The binder covered a patch of helices and loops on the damage-inducible protein DinB from Fodinibius. The helices offered a cluster of histidines and several positively charged side chains, while the loops presented a tryptophan and exposed backbone. All structures and binding effects described here were computed, and none was measured.

Target sequence: MDTADHLLRLFRYDIWANEQILLSLQDHLGFEGSDRAVKYFAHITGSQQMWFARINGESVDEIKIWPDYGLADALQHLKTLNQQWKQLINSNKESLGRTISYTNSKGTPYETPLSDILTHVIIHGQHHRAQIAKLLRNAKVAPPATDFIFFSRSN

Starting binder, a three-helix minibinder of 68 residues: NVSPEEFARLFGMFSKAVDEVMPEIEAVYGNDFTEEQLLSFMREKLTEKMKGKMSDEIFDMFFEFLFY

Co-folded model of the target and the binder:
């Protein structure tokens, strides 16, 4: 599996995992910590919007990193972003190693390979899904099984 | 230079602090707060909790990862 095919598979995983988390949250809203879980889920979306803008050399000044999305709106934005991520990968199959220039939240400049940014988006999303899973477990709700290996065996 | 083992320990400490502090924002602001309030509150509280425990460079790296 080449780098582009692997990244495409990771982004298919990402939207699947986010949908599993959304469905669990919708089924159990009102638990202790559910408002925080919604904010973490919306943040996954906002962070992806920021990274997509950085890759395209667009301003991030008007992007909310912690947007006030409800679950349905956040997922709809994630589905749109997922299509955009797949298009970006397919358009850059021969240049996934190219360096992207951007500044972080403190204005510090970085130059990062595109493939590393794409990998970061996946890992960052997984980290926040784990925070949501912890909130669900604390509320005595079994979180959905969103480990990548489960996706890999089913798809 | 920080060893991979020390790096992992510091991230675990930071992540635990985030879990402890994140509910405090709801106690102070409820659900009616801006992104600026969230980021400023979390940076202030985590800076205090991590005082003397890690370099500013490591703190900024962890904060950037978890909040951006």
């Amino acid at each position: 599996m080449d780098t582009a095919d692997h990244l495409l598979r990771l982004f298919r995983y990402d939207i699947w995992a986010n949908e599993q988390i959304l469905l669990s949250l919708q089924d159990h809203l009102g638990f202790e910590g559910s408002d925080r879980a919604v904010k973490y889920f919306a943040h996954i979306t906002g962070s992806q919007q920021m990274w997509f803008a950085r890759i395209n050399g667009e301003s991030v000044d008007e992007i909310k990193i912690w947007p006030d999305y409800g679950l349905a709106d956040a997922l709809q934005h994630l589905k749109t972003l997922n299509q955009q991520w797949k298009q970006l990968i397919n358009s850059n199959k021969e240049s996934l190693g190219r360096t992207i220039s951007y500044t972080n939240s403190k204005g510090t400049p970085y130059e990062t390979p595109l493939s590393d940014i794409l990998t970061h988006v996946i890992i960052h999303g997984q980290h926040h899904r784990a925070q949501i899973a912890k909130l669900l477990r604390n509320a005595k709700v079994a979180p959905p099984a969103t480990d990548f290996i489960f996706f890999s065996r089913s798809n | 230079n920080v060893s991979p083992e020390e790096f992992a320990r510091l991230f675990g400490m930071f992540s635990k602090a985030v879990d402890e502090v994140m509910p405090e924002i709801e106690a102070v602001y409820g659900n009616d707060f801006t992104e600026e309030q969230l980021l400023s509150f979390m940076r202030e509280k985590l800076t205090e909790k991590m005082k003397g425990k890690m370099s500013d460079e490591i703190f900024d790296m962890f904060f950037e990862f978890l909040f951006y």

Each variant carried one or two substitutions in the binder and was compared with the running best, initially this starting design.

## Leu38Glu and Leu39Phe

In the binder's second helix, Leu38 rested against the target's Trp66, which Leu39 only grazed. Replacing them with glutamate and phenylalanine made predicted affinity fall sharply.

No reliable bound structure emerged. A charge beside the tryptophan's greasy ring may have been costly, but crowding by phenylalanine could also have contributed.

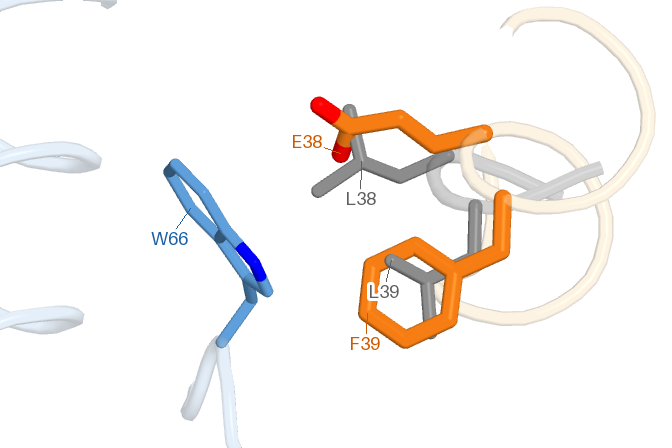
Leu38Glu and Leu39Phe beside the target's Trp66, with old side chains gray, new ones orange and target residues blue. Throughout, dashed lines are the polar contacts of just the one model drawn; the description keeps to bonds found in a majority of the models.

## Leu66Arg

Leu66, in the binder's third helix, lay against the target's His127 and hydrogen-bonded through its backbone to His128. The arginine variant was far inferior by the score.

Arginine touched and hydrogen-bonded to His127, but the backbone bond disappeared, as did the contact between the binder's Phe11 and His127. The long, charged side chain probably fitted poorly among the histidines.

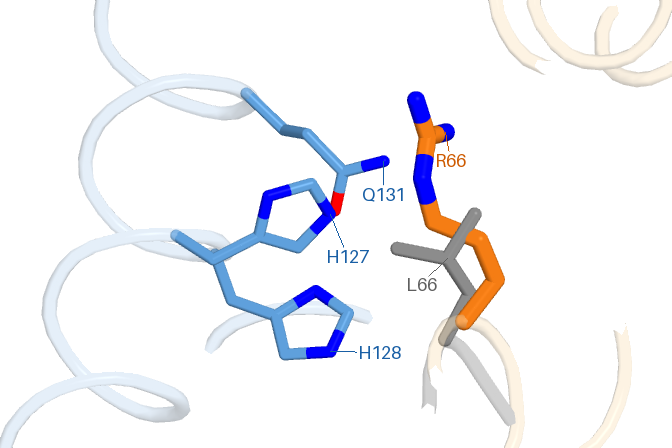
Leu66Arg with the target's His127, His128 and Gln131.

## Arg43Glu

Arg43, in the binder's second helix, sat near a like charge, the target's Lys106. Reversing its charge left predicted affinity essentially unchanged, and the substitution was not kept.

Glutamate formed a salt bridge with Lys106, while the binder's Asp60 lost its own bridge to that lysine. One pairing seems simply to have replaced another.

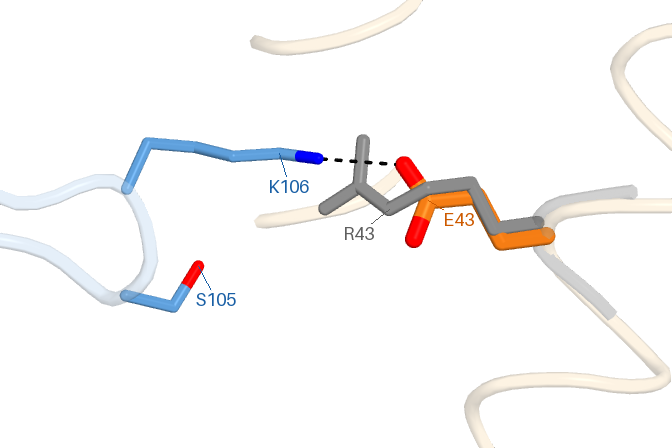
Arg43Glu near the target's Ser105 and Lys106.

## Leu38Ile and Phe67His

The binder's Leu38 and Phe67 both leaned on the target's Trp66, and Phe67 also bonded to it through the backbone. Together, isoleucine and histidine were predicted to impair binding severely.

The complex could not be modelled with confidence. Earlier branching at position 38 or a more polar ring at 67 might have spoiled the fit around the tryptophan, but their effects could not be separated.

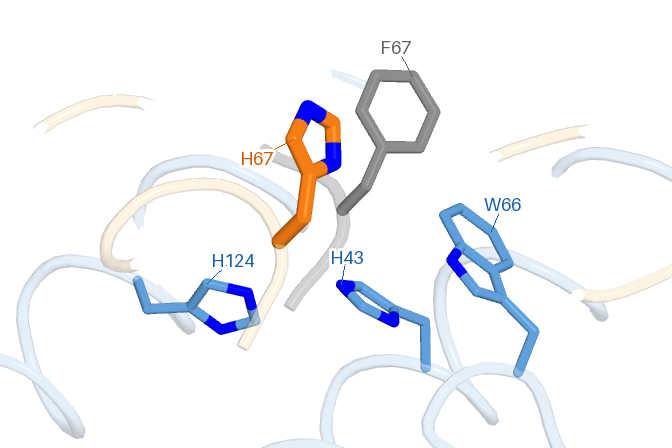
Phe67His among the target's His43, Trp66 and His124.

## Phe33Gln and Asp60Thr

Phe33, in a binder loop, touched the target's Lys39, while Asp60 in the third helix made contact and a salt bridge with the target's Lys106. With glutamine and threonine in their places, the variant underperformed badly in silico.

The binder's placement became uncertain. Two target lysines had lost their original partners, one aromatic and one acidic, and either loss could have mattered.

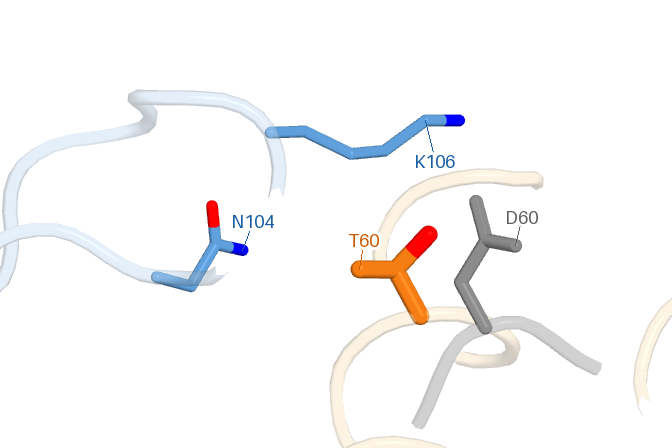
Asp60Thr beside the target's Asn104 and Lys106.

## Phe67Tyr

This substitution added a hydroxyl to the binder's Phe67, which met the target's Trp66 through packing and a backbone hydrogen bond. It was expected to reduce affinity.

Tyrosine retained both interactions, so the contacts did not explain the decline.

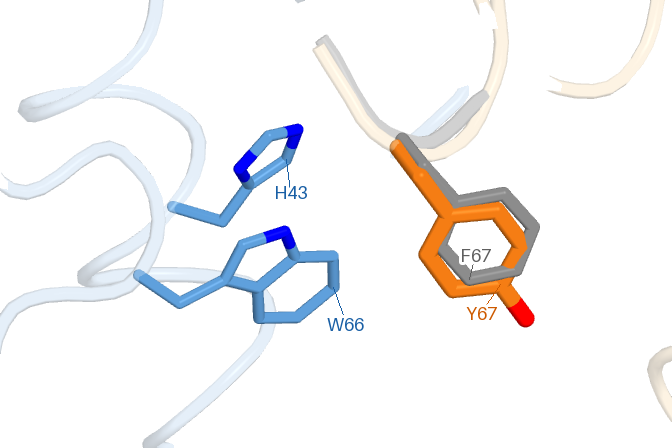
Phe67Tyr with the target's His43 and Trp66.

## Glu64Ala

Glu64, in the binder's third helix, formed a salt bridge with the target's Arg54, lay against Asn104 and hydrogen-bonded to both the backbone and side chain of Ser105. Predicted affinity fell when it was trimmed to alanine.

Alanine made no lasting contact, and the binder's Tyr68 slipped away from the target's Met50. A methyl group presumably lacked the reach and charge to serve this polar site.

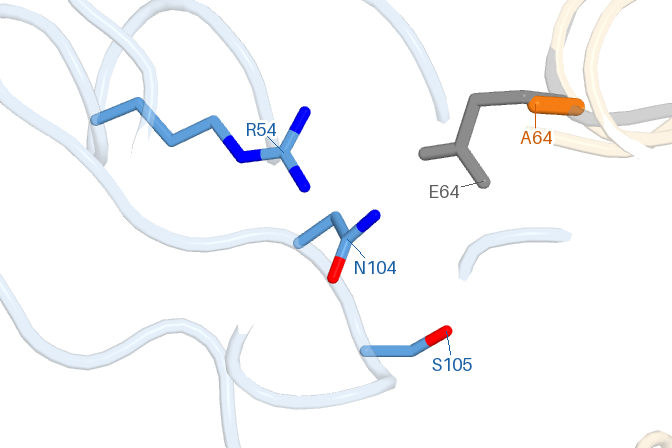
Glu64Ala facing the target's Arg54, Asn104 and Ser105.

## Leu66Gln

The binder's Leu66, with its packing on the target's His127 and backbone bond to His128, was changed to glutamine. This variant outperformed the starting design in silico and became the running best.

Glutamine preserved the backbone bond and added hydrogen bonds to the target's His127 and Gln131. The binder's Asp19 also settled against the target's Lys134. A neutral amide apparently suited these polar neighbors better than leucine, without arginine's length and charge.

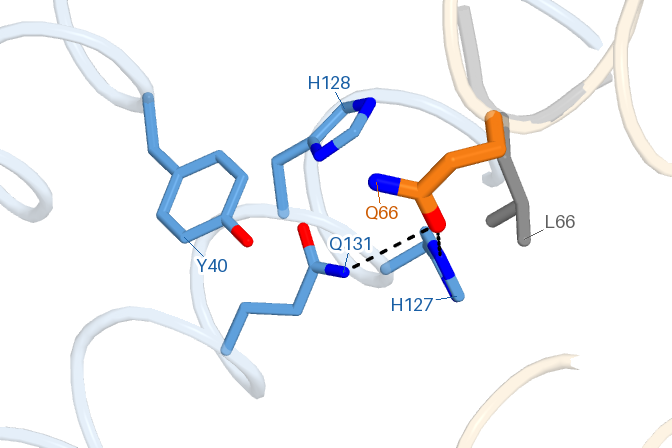
Leu66Gln among the target's Tyr40, His127, His128 and Gln131.

## Glu35Asn

Glu35, in the binder's second helix, lay along the target's Lys64, Ile65 and Trp66, hydrogen-bonding to the backbone of the latter two. Asparagine here was expected to reduce affinity greatly.

It still touched Lys64 and Ile65, but bonded to the backbone of Ile63 and Ile65 and lost Trp66 altogether. Contacts made by the binder's Asp19 and Asn31 shifted too. One carbon shorter, asparagine probably could not span the loop in the same way.

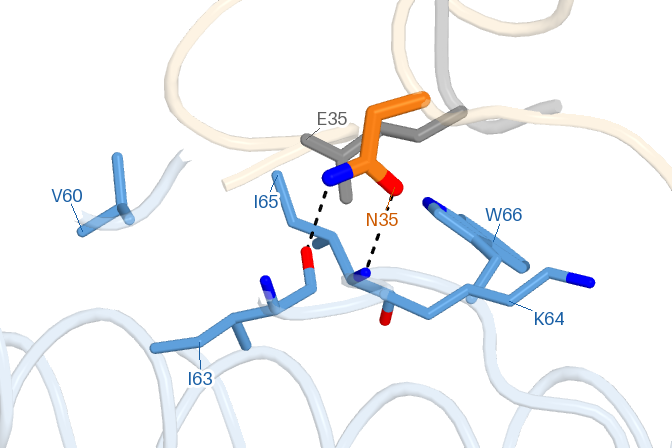
Glu35Asn along the target's Ile63, Lys64, Ile65 and Trp66, with the old binder superimposed on the new pose.

## Met22Trp and Glu35Gln

Met22, in the binder's first helix, nestled against the target's Arg36, Tyr40 and Trp66, while Glu35 held the target loop from Lys64 to Trp66. With tryptophan and glutamine installed, predicted affinity rose, and both were carried forward.

Each new residue kept its predecessor's partners. The binder's Asp19 gained a salt bridge to the target's Arg36 and Asn31 a backbone bond to Lys39, while Pro23 and Glu26 stopped packing against Arg36. Tryptophan may have filled its site more fully, and glutamine preserved glutamate's reach, but neither could be credited alone.

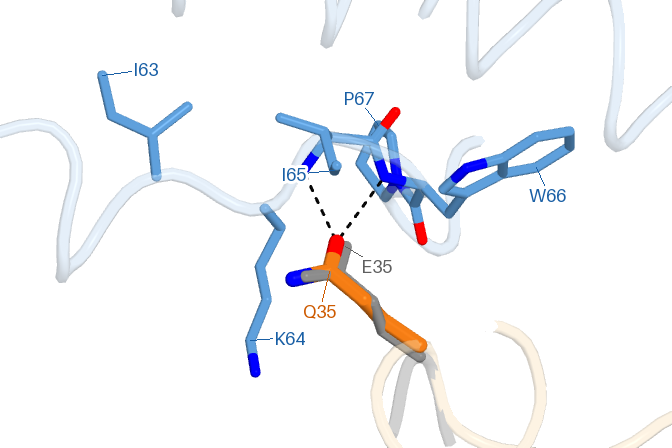
Glu35Gln beside the target loop from Ile63 to Pro67.

## Gln35Arg

The binder's Gln35 lay along the same target loop, bonded to the backbone of Ile65 and Trp66. Swapping it for arginine was predicted to impair binding.

Arginine still touched Lys64 and Trp66, and the binder's Leu39 reached the target's Ile65, but both backbone bonds were gone. Unlike glutamate or glutamine, arginine has no side-chain oxygen to accept hydrogen bonds, a likely handicap here.

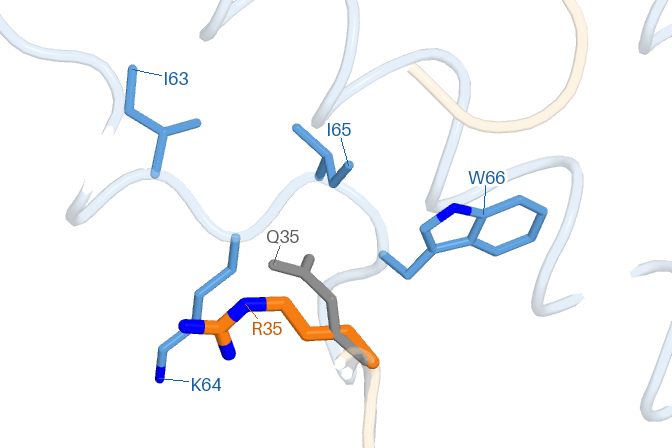
Gln35Arg against the target's Ile63, Lys64, Ile65 and Trp66.

## Phe33Asn and Glu64Arg

The binder's Phe33 rested on the target's Lys39, and Glu64 tied together the target's Arg54, Asn104 and Ser105. Changing them to asparagine and arginine gave a variant far inferior by the score.

Asparagine had no stable partner, arginine retained only Asn104, and the binder's Asn31 let go of the target's Asp35 and Lys39. A positive charge facing Arg54 was plausibly unfavorable, although removing the phenylalanine may have shared the blame.

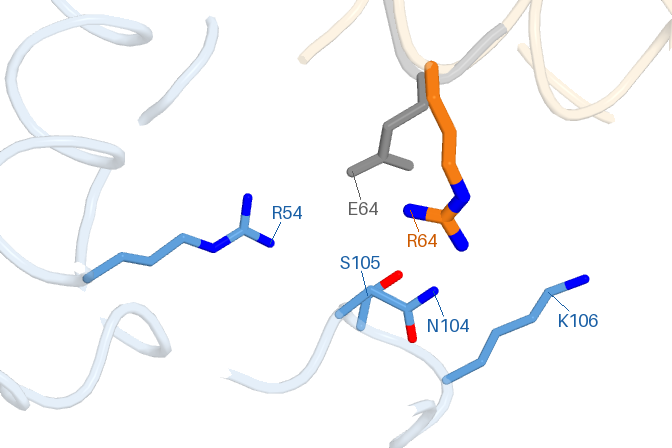
Glu64Arg near the target's Arg54, Asn104, Ser105 and Lys106.

## Pro23Asp

Pro23, in the binder's first helix, no longer had a consistent contact with the target. Aspartate in its place was expected to enhance affinity, making this variant the running best.

Asp23 formed a salt bridge with the target's Arg36, as did the binder's Glu26, while Asp19 gave up its bridge there. The binder's Trp22 gained contact with the target's Lys39 and a hydrogen bond to Tyr40. The added negative charge probably helped, and removing a helical proline may have let its neighbors settle.

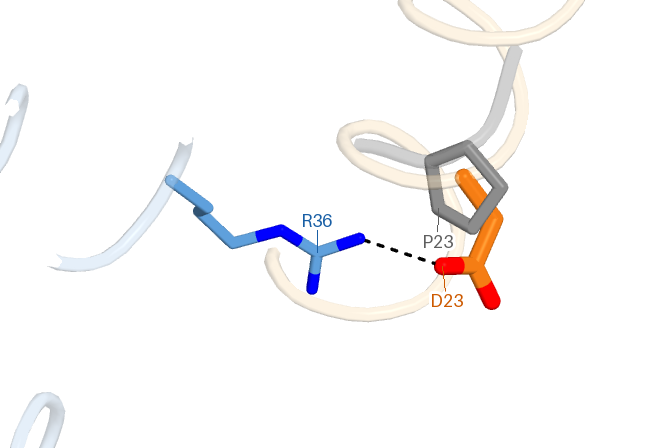
Pro23Asp beside the target's Arg36.

## Trp22Val

The binder's Trp22 now touched the target's Arg36, Lys39, Tyr40 and Trp66, with a hydrogen bond to Tyr40. On its replacement by valine, predicted affinity fell steeply.

Only the Arg36 contact survived, and new contacts from the binder's Arg43 to the target's Ser105 and Lys106 did not compensate. Valine was probably too short for a site that methionine and tryptophan could both span.

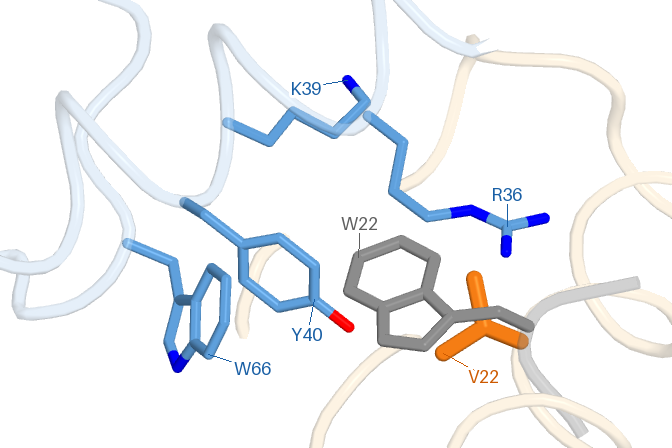
Trp22Val with the target's Arg36, Lys39, Tyr40 and Trp66.

## Phe65Arg

Phe65, in the binder's third helix, sat against the target's His120, His124 and His127, with a backbone bond to His124. The arginine variant underperformed in silico.

Of those histidines, arginine touched only His127, which the binder's Phe11 no longer reached. The binder's Gln66 did gain a hydrogen bond to the target's Tyr40. A neutral, flat ring likely matched the histidine cluster better than a flexible, charged chain.

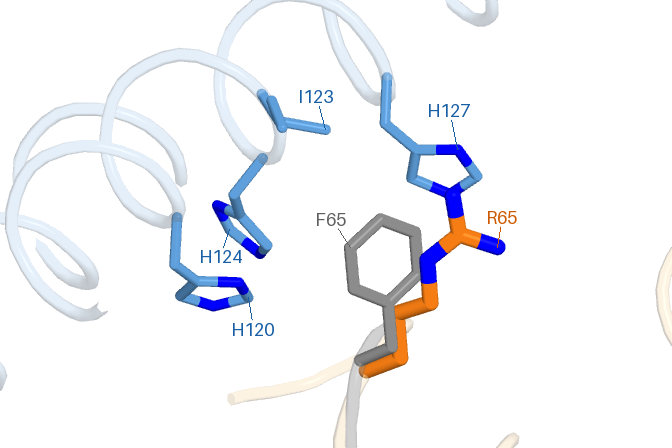
Phe65Arg among the target's His120, Ile123, His124 and His127.

## Phe33Gly

Glycine removed the side chain of the binder's Phe33, which lay on the target's Lys39. The result was inferior by the score.

Gly33 made no persistent contact. The ring had probably been useful against the lysine's hydrocarbon stem, and glycine may also have loosened the loop.

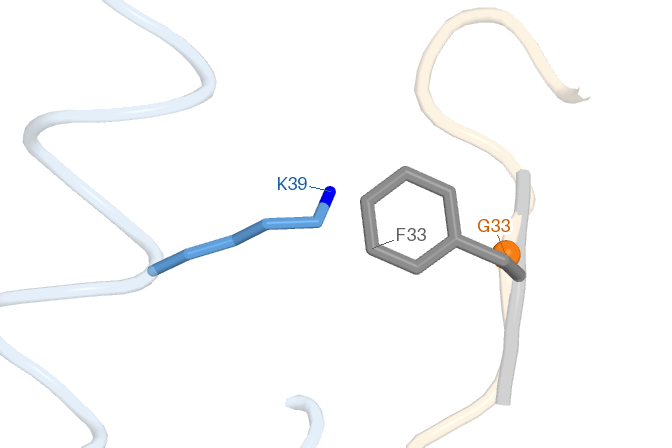
Phe33Gly near the target's Lys39.

## What the predictions favor

The best design overall combined Met22Trp, Pro23Asp, Glu35Gln and Leu66Gln. It was far superior to the start by the score, and its interface was predicted with confidence.

Final binder: NVSPEEFARLFGMFSKAVDEVWDEIEAVYGNDFTQEQLLSFMREKLTEKMKGKMSDEIFDMFFEFQFY

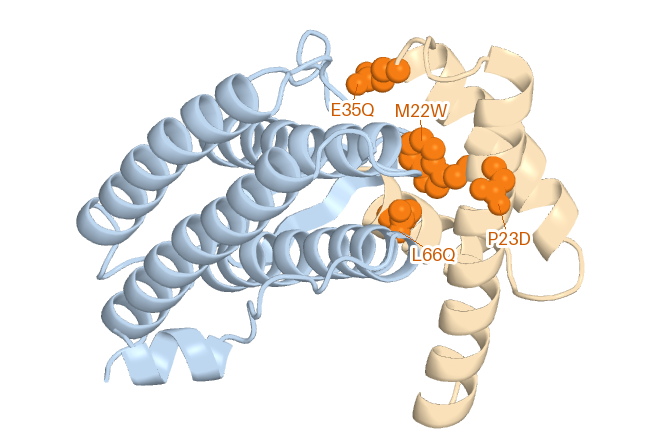
The whole final complex, with the target pale blue, the binder pale orange and side chains that differ from the start shown as orange spheres.

Around the target's Arg36, Lys39, Tyr40 and Trp66, the predictions favor a large hydrophobic side chain at binder position 22, an acid at 23 and phenylalanine at 33. Position 35 appears to need the reach and hydrogen bonding of glutamine or glutamate to hold the target's loop backbone. Phenylalanine is preferred to tyrosine at binder position 67, and Leu38 seems worth retaining, though it was only changed in pairs.

At the target's histidines, the predictions favor phenylalanine at binder position 65 and glutamine at 66, with glutamate at 64 facing the target's Arg54 and Ser105. They argue against shortening the binder's side chains at 22, 33, 35 or 64, and against arginine at 35, 65, 66 and probably 64.